# Designing a minibinder against an antibiotic biosynthesis monooxygenase

The target was an antibiotic biosynthesis monooxygenase from Bacteroidota, possibly a single domain of it.

Target sequence: MIVRIVKMKFKEEHSSRFIEIYKTVKPFILKCKGCIAVNLLIDVNDSRVMSTISEWETENDLNQYRDSELFGITWSEVKQLFEDKPQANSYNKLESSL

Starting minibinder: GEEARERAERLKRDIEEFAKAVIEEGDEDEIRAAIEEFAELFREIAGDAKKEYEEFKRKLSEAKNDVTLAGVFVAGYFKLQDILREQQQ

Predicted starting complex, target first:
């Protein structure tokens, strides 16, 4: 299982636009093969700072999403909203029985 | 104006209906009906913007799965939002 975290900082006037885009595209991302979950987190100290957390069955499933037209057109809309370059990392999720 | 607001509300409803058709694993007929309703709205909002409408139709005909189709639909949705915002200047 793969977890991908994308941390973003938006220009103040564009924060609500990103939330609108996220709500619009989330249902379609969830239909992508291997997509388990998609969530949006907003920094408690700065509402212009947000992170998406997505969970995927495999890295290939994540890569197919990131190569899709859905991702491409979404990113084209979103990247003009950023104040700073976003940071993205992918992780293997370790199961804990504790 | 009121016409632009009504079209924006239709546009939002159309994307929600398309999302529902895709999420609920609607059959090909349900998805096609949602696309046809959206294409009608696209024509109304775009007016004489034939290049954008023809590109939308071409990409629809090339879509081979629900995810590619969603990308095309979402691209059209964003384009129409831009047109409607310009009309409210």
């Amino acid at each position: 299982m793969i977890v991908r975290i994308v941390k973003m900082k938006f220009k103040e006037e564009h924060s609500s636009r990103f939330i609108e885009i996220y709500k619009t595209v989330k249902p379609f991302i969830l239909k992508c093969k291997g997509c388990i979950a998609v969530n949006l987190l907003i920094d408690v100290n700065d509402s212009r700072v947000m992170s998406t957390i997505s969970e995927w069955e495999t890295e290939n499933d994540l890569n197919q999403y990131r190569d899709s037209e859905l991702f491409g057109i979404t990113w084209s809309e979103v990247k003009q909203l950023f104040e700073d370059k976003p940071q993205a990392n992918s992780y293997n999720k370790l199961e804990s029985s504790l | 104006g009121e016409e632009a607001r009504e079209r924006a509300e239709r546009l939002k409803r159309d994307i929600e209906e398309f999302a529902k058709a895709v999420i609920e694993e609607g059959d090909e007929d349900e998805i096609r009906a949602a696309i046809e309703e959206f294409a009608e709205l696209f024509r109304e909002i775009a007016g004489d913007a034939k290049k954008e409408y023809e590109e939308f139709k071409r990409k629809l005909s090339e879509a081979k799965n629900d995810v590619t189709l969603a990308g095309v639909f979402v691209a059209g949705y964003f384009k129409l939002q831009d047109i409607l915002r310009e009309q409210q200047q």

No experiment stands behind the structures or binding outcomes described here; all are computed predictions.

## Helices 1 and 4 and the rim of the interface

The first variant was I15S/R85W. Ile15, in binder helix 1, packed against the target's Phe28, while Arg85, in helix 4, lay near the target's like-charged Arg17. Relative to the starting design, the pair was predicted to disfavor complex formation, and it was dropped. The complex could not be modelled with confidence. Serine may have offered too little nonpolar surface to the aromatic ring, although the bulky tryptophan could also have been responsible.

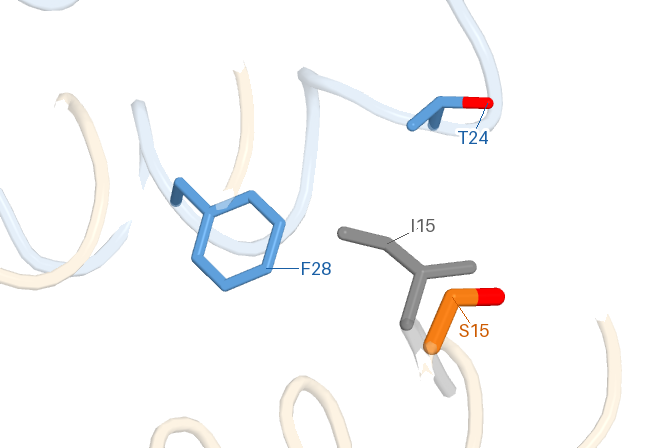
I15S near target Thr24 and Phe28, with the old side chain in gray, the new one in orange and target residues in blue. Each close-up shows one of several predicted models, with close polar atoms joined by dashes; the description keeps to bonds found in a majority of the models.

G71D/A75L/R85Q lay entirely in binder helix 4. Gly71 grazed the target's Leu70 and Ile73, Ala75 packed on that same Ile73, and Arg85 sat near target Arg17. Assessed against the target, the variant showed a large loss in predicted affinity and was discarded. No reliable pose emerged. Aspartate may have been repelled by the target's Glu69, or leucine may have crowded a space that suited alanine.

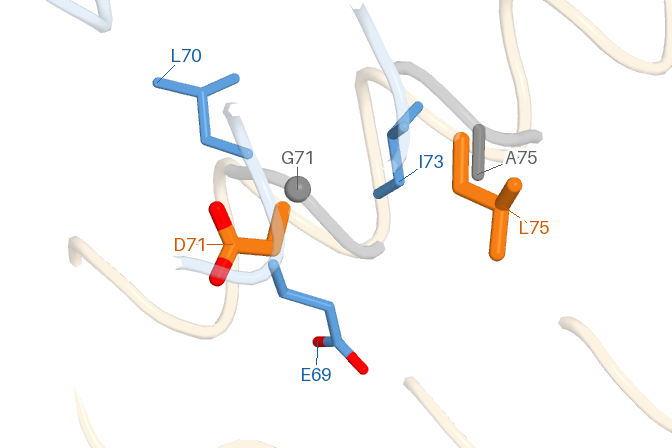
G71D and A75L beside target Glu69, Leu70 and Ile73.

In E25Y/Y77E, the binder gave up a salt bridge from its loop residue Glu25 to target Lys31, along with the packing of Tyr77, in helix 4, on target Thr24. Given these changes, it was expected to bind worse, so the starting sequence remained the working design. Its placement was uncertain, and the loss of either the charge pair or the aromatic packing could account for the result.

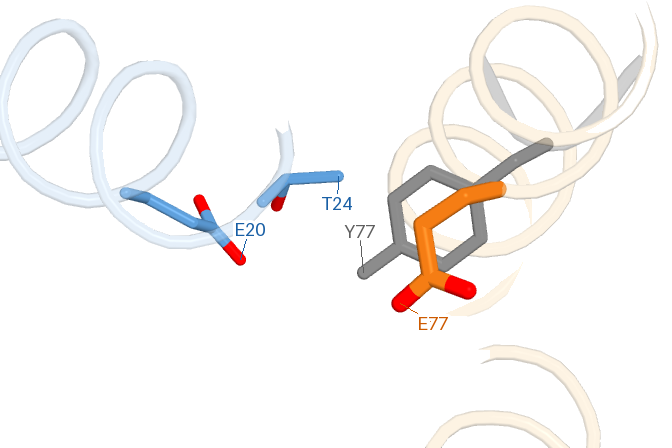
Y77E with target Glu20 and Thr24.

K12E/I15L/G71N altered both helices. Binder Lys12 had no persistent contact, Ile15 rested on target Phe28, and Gly71 only brushed target Leu70 and Ile73. The binder bearing these changes outperformed the working design in the predictions and replaced it. Leu15 reached the target's Thr24 as well as Phe28, Asn71 packed against and hydrogen-bonded to target Glu69, and binder Phe78 also came to rest on Thr24. Glu12 made no lasting contact. Broader packing and a neutral hydrogen-bond donor beside a carboxylate were plausible contributors, but neither was isolated.

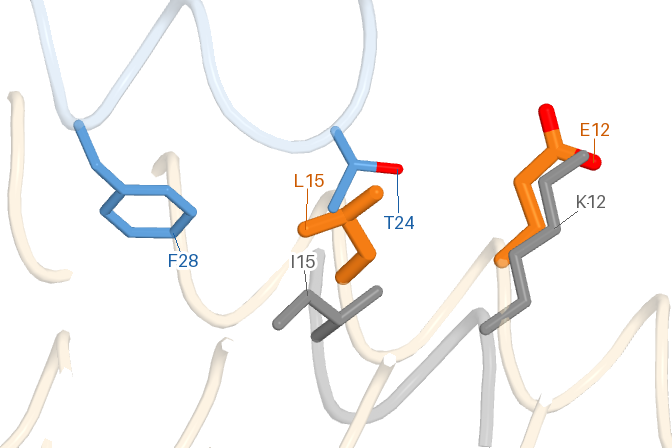
I15L and K12E, shown with target Thr24 and Phe28.

## The loop, helix 3 and their charged neighbors

E25D/K59R preserved both charges while altering side-chain shape. In the working design, the loop's Glu25 now only skimmed target Lys31, and Lys59, in binder helix 3, had no regular partner. The pair appeared to favor complex formation in the modelling and was carried forward. Asp25 formed a salt bridge with target Lys31, and Arg59 formed one with target Glu69. The shorter aspartate may have held its charge in a better position, while arginine's broad guanidinium group is well suited to a carboxylate.

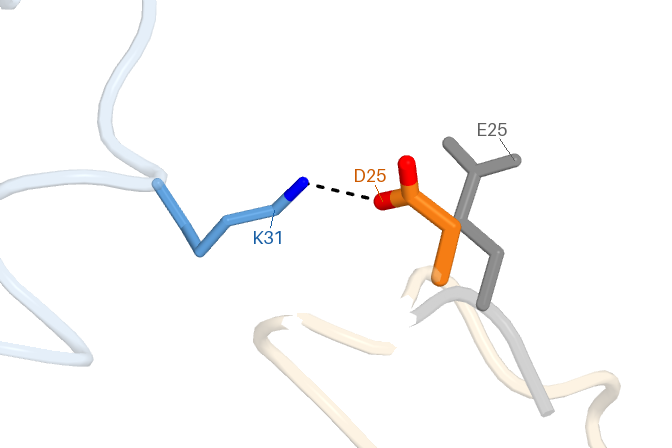
E25D next to target Lys31.

L15I/R59L replaced the binder leucine that lay on target Thr24 and Phe28 and the arginine that paired with target Glu69. The result was a steep fall in computed affinity, and neither change was kept. Ile15 touched the same residues as leucine had, but Leu59 found no partner. Elsewhere, binder Val22 left Phe28 and Phe78 left Thr24, while Ala19 gained packing on Phe28 and Tyr77 a hydrogen bond to Thr24. The missing salt bridge was a likely cost, though the shifted packing may also have mattered.

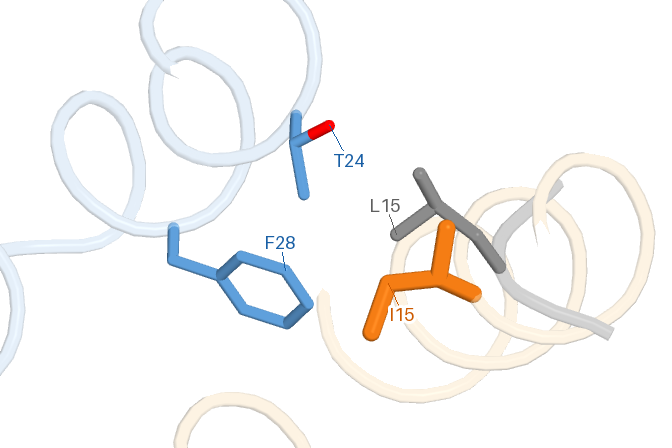
L15I against target Thr24 and Phe28.

## Helix 4 and the surface around target Thr24 and Phe28

F73V/Q81N/R85I shortened side chains along binder helix 4. Phe73 lightly touched target Phe28, Gln81 hydrogen-bonded to target Arg17, and Arg85 lay close to that same arginine. With these changes, the binder was predicted to bind much worse, and the working design stood. Val73 and Ile85 made no sustained contact, and Asn81 scarcely reached Arg17. Neighboring contacts rearranged, with binder Ala75 leaving target Ile73 and Tyr77 gaining a hydrogen bond to Arg17. Relieving the like-charge pairing apparently did not make up for the lost reach.

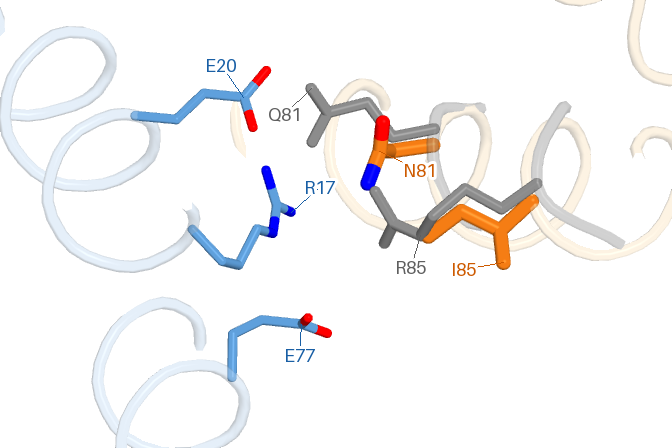
Q81N and R85I with target Arg17, Glu20 and Glu77.

The next variant was F18M/N71H/F78K. Binder Phe18 packed on target Phe28, Asn71 on target Glu69, and Phe78 on a patch formed by the target's Ile21, Thr24, Val25, Ile73 and Glu77. It fell far short of the working design in the predictions and was set aside. No dependable pose was found. Burying a charged lysine in a largely nonpolar patch would be costly, which made F78K a reasonable but unproven suspect.

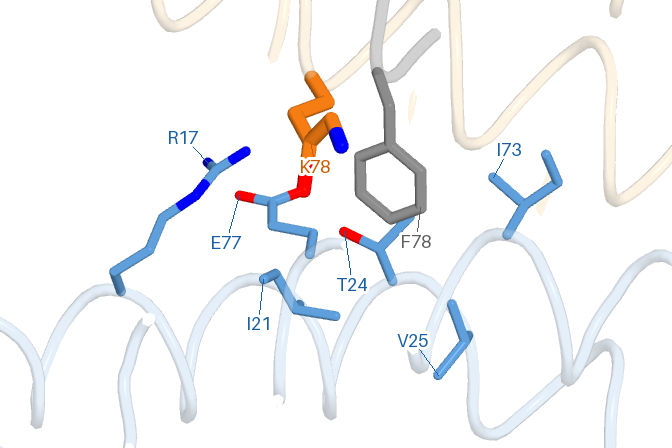
F78K among target Arg17, Ile21, Thr24, Val25, Ile73 and Glu77.

Y77P/R85P replaced binder Tyr77, which lay on target Thr24, and Arg85, the neighbor of target Arg17. Relative to the working design, the changes were computed to disfavor complex formation strongly, and they were not retained. The variant had no well-defined pose. Proline lacks the backbone amide hydrogen that a helix needs, so the substitutions probably distorted helix 4, which carried much of the interface.

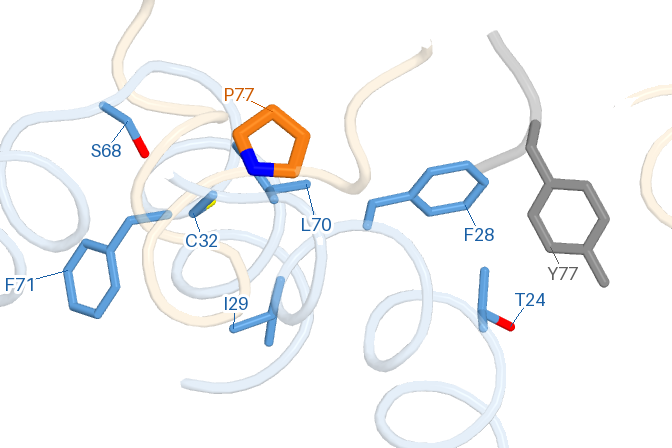
Y77P, with the variant laid onto the earlier design's pose, shown with target residues including Thr24, Phe28 and Leu70.

E12K/D25P/F73R touched binder helix 1, the loop and helix 4. Glu12 by then sat near the target's like-charged Glu20, Asp25 paired with target Lys31, and Phe73 grazed target Phe28. The variant showed a severe loss in predicted affinity and was dropped. Its contacts could not be assigned reliably. Proline could not preserve the salt bridge, and arginine introduced a charge beside the hydrophobic center, so either might have outweighed any relief at position 12.

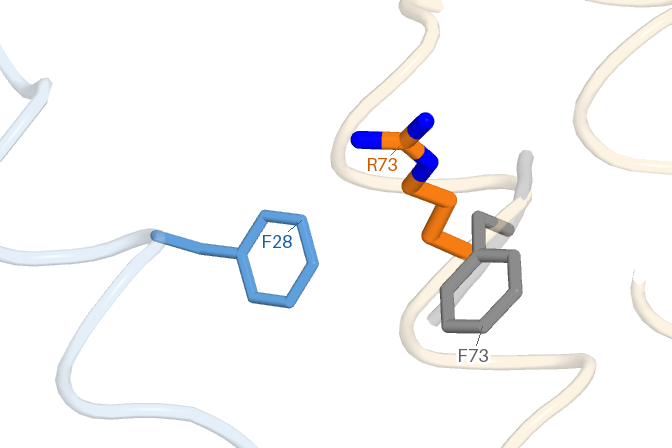
F73R beside target Phe28.

In A19Y/D82S/R85F, the original Ala19 of binder helix 1 packed on target Pro27, while Asp82 and Arg85 lay near like charges on the target, Glu77 and Arg17 respectively. A binder given these changes was expected to bind far more weakly, and it was not adopted. Tyr19 hydrogen-bonded to the target backbone at Lys23 and Thr24 and packed on Thr24, Pro27 and Phe28. However, binder Leu15 lost Phe28, and Ser82 and Phe85 made no stable contacts. The large ring may have displaced useful packing, though the contacts did not readily explain so large a drop.

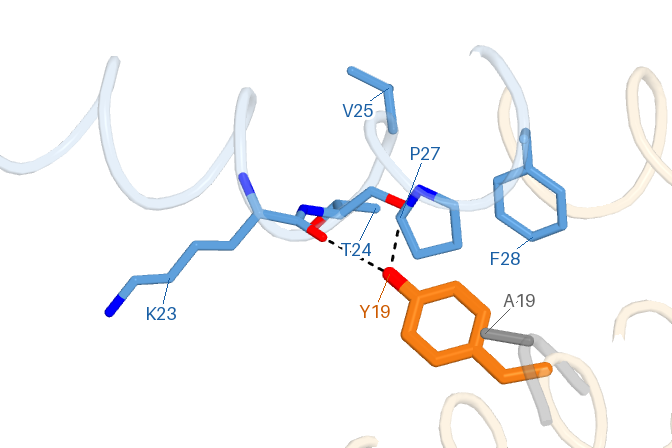
A19Y with target Lys23, Thr24, Val25, Pro27 and Phe28.

F78L was a single change in binder helix 4, where phenylalanine covered the target's Ile21, Thr24, Val25, Ile73 and Glu77. The binder bearing it surpassed the working design in predicted binding and took its place. Leu78 kept Ile21, Thr24 and Glu77, and its backbone accepted a hydrogen bond from target Arg17. Further along the helix, Gln81 gained a hydrogen bond to target Thr24, Asp82 a salt bridge with Arg17, and Arg85 a hydrogen bond to target Ser16. The smaller hydrophobic side chain probably let the end of the helix settle where its polar groups could engage.

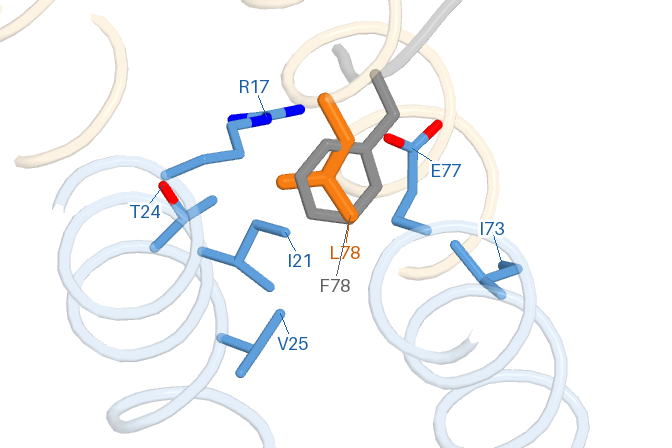
F78L among target Arg17, Ile21, Thr24, Val25, Ile73 and Glu77.

## Helix 1 and its neighbors on helix 4

A4V lay near the start of binder helix 1, where alanine had no consistent contact with the target. Relative to the working design, it left predicted complex formation essentially unaffected, and alanine was retained. Valine made no contact either, as might be expected so far from the interface.

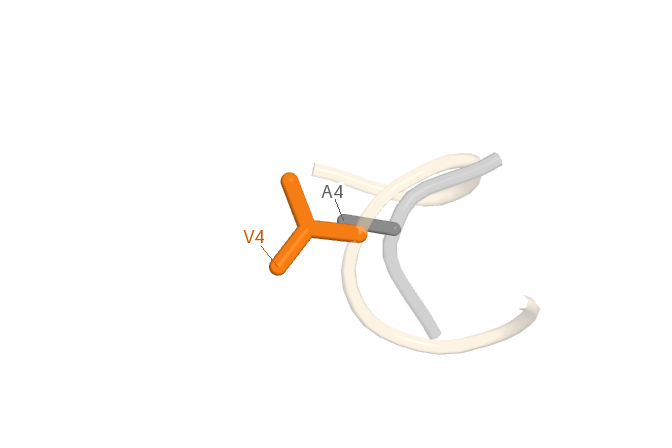
A4V, with no target residue close enough to be drawn.

L15N replaced only the binder leucine that packed on target Thr24 and Phe28. The variant showed a loss in modelled affinity and was discarded. Asn15 barely met the target's Lys23 and Thr24 and no longer touched Phe28. Because asparagine is polar but similar to leucine in size, this isolated change suggested that the position needed nonpolar surface, consistent with the earlier serine variant.

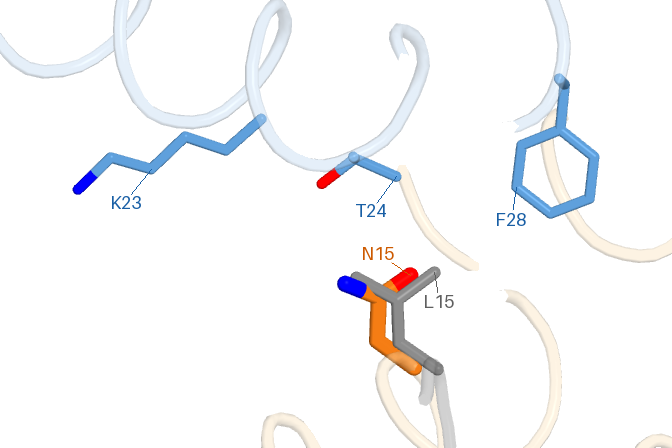
L15N near target Lys23, Thr24 and Phe28.

A70L/N71I/R85K returned to binder helix 4. Ala70 packed on target Phe28, and Asn71 hydrogen-bonded to target Glu69 while packing on it and on Ile73. Arg85, although still close in charge and position to target Arg17, now packed on it, hydrogen-bonded to Ser16 and formed a salt bridge with Glu20. With these changes, the binder was predicted to bind considerably worse, so the working design stayed. No trustworthy pose was obtained. Leucine may have crowded Phe28, isoleucine had no side-chain hydrogen bond to offer, and lysine may not have reproduced arginine's interactions.

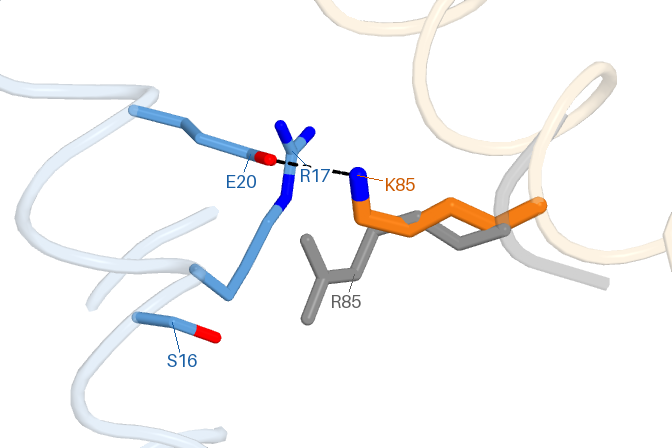
R85K with target Ser16, Arg17 and Glu20.

A70M/N71Q/Q81N changed binder Ala70, on target Phe28, and Asn71, on target Glu69 and Ile73. It also changed Gln81, which hydrogen-bonded to the target's Arg17 and Thr24 and packed on Arg17 and Glu20. The variant badly underperformed the working design in the predictions and was dropped. Met70 still met Phe28, but Gln71 kept only its packing on Glu69, and Asn81 merely brushed Glu20. The hydrogen bonds from binder Leu78 and Arg85 disappeared too. Both amide swaps preserved the chemical group, so side-chain length probably mattered, although crowding by methionine could not be excluded.

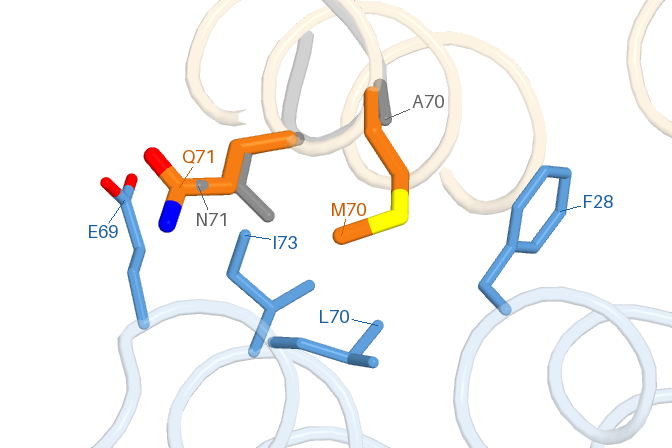
N71Q and A70M with target Phe28, Glu69, Leu70 and Ile73.

L15P/I23L lay in binder helix 1, where Leu15 packed on target Thr24 and Phe28 and Ile23 on target Pro27. The pair was predicted to weigh heavily against complex formation and was not kept. Pro15 hardly touched Thr24, whereas Leu23 spread over the target's Pro27, Phe28 and Lys31. Binder Glu16 and Lys20 gained packing, but Phe18 left Phe28 and Asp25 lost its salt bridge. Proline probably both removed nonpolar contact and disturbed the helix.

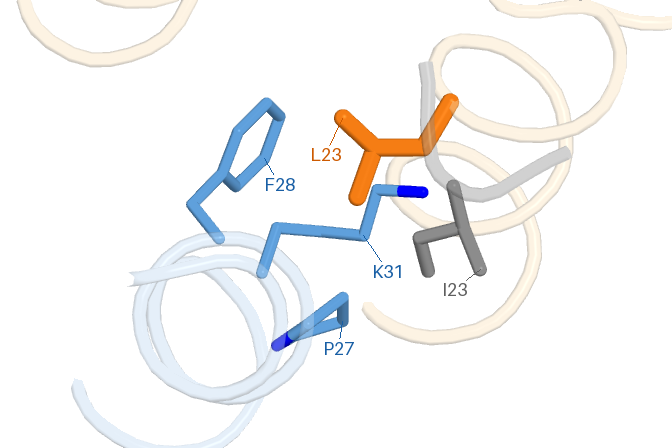
I23L beside target Pro27, Phe28 and Lys31.

## The interface as a whole

The best design carried K12E/I15L/E25D/K59R/G71N/F78L. It was predicted to bind far better than the starting design, with a confidently modelled interface.

Final sequence: GEEARERAERLERDLEEFAKAVIEDGDEDEIRAAIEEFAELFREIAGDAKKEYEEFKRRLSEAKNDVTLANVFVAGYLKLQDILREQQQ

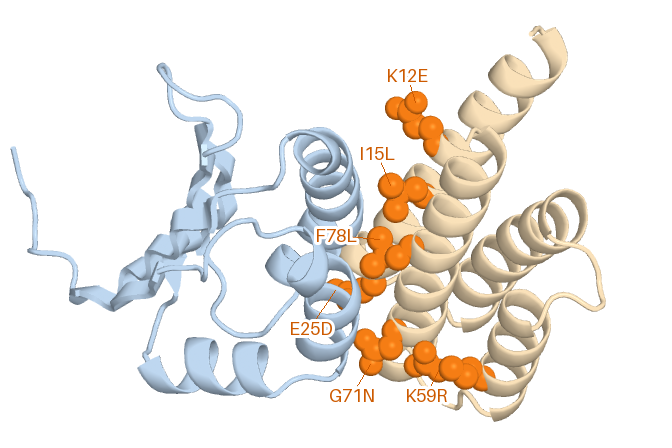
The final complex, with the target in pale blue, the binder in pale orange and side chains that differ from the start as orange spheres.

The predictions favored a hydrophobic center built around the target's Phe28, which was met by binder Leu15, Phe18, Val22, Ala70, Phe73 and Val74. Binder Ala19 and Ile23 covered target Pro27, Tyr77 lay on Thr24, and Ala75 on Ile73. The firmest evidence came from single changes: nonpolar leucine was preferred to asparagine at binder position 15, and leucine to the larger phenylalanine at position 78.

Around this center, the predictions favored polar side chains of matching charge and reach. Binder Asp25 paired with target Lys31, Arg59 and Asn71 with Glu69, and Lys79 with Glu77, while Gln81, Asp82 and Arg85 engaged the target's Ser16, Arg17, Glu20 and Thr24. Variants fared poorly when they put proline in a contacting helix, charge in the hydrophobic center, larger residues at binder positions 19, 70 or 75, or a shorter amide at 81. Replacing Arg85 never accompanied a predicted gain, despite its like-charged neighbor. These cautions came from combined changes, so they remained inferences for any single position.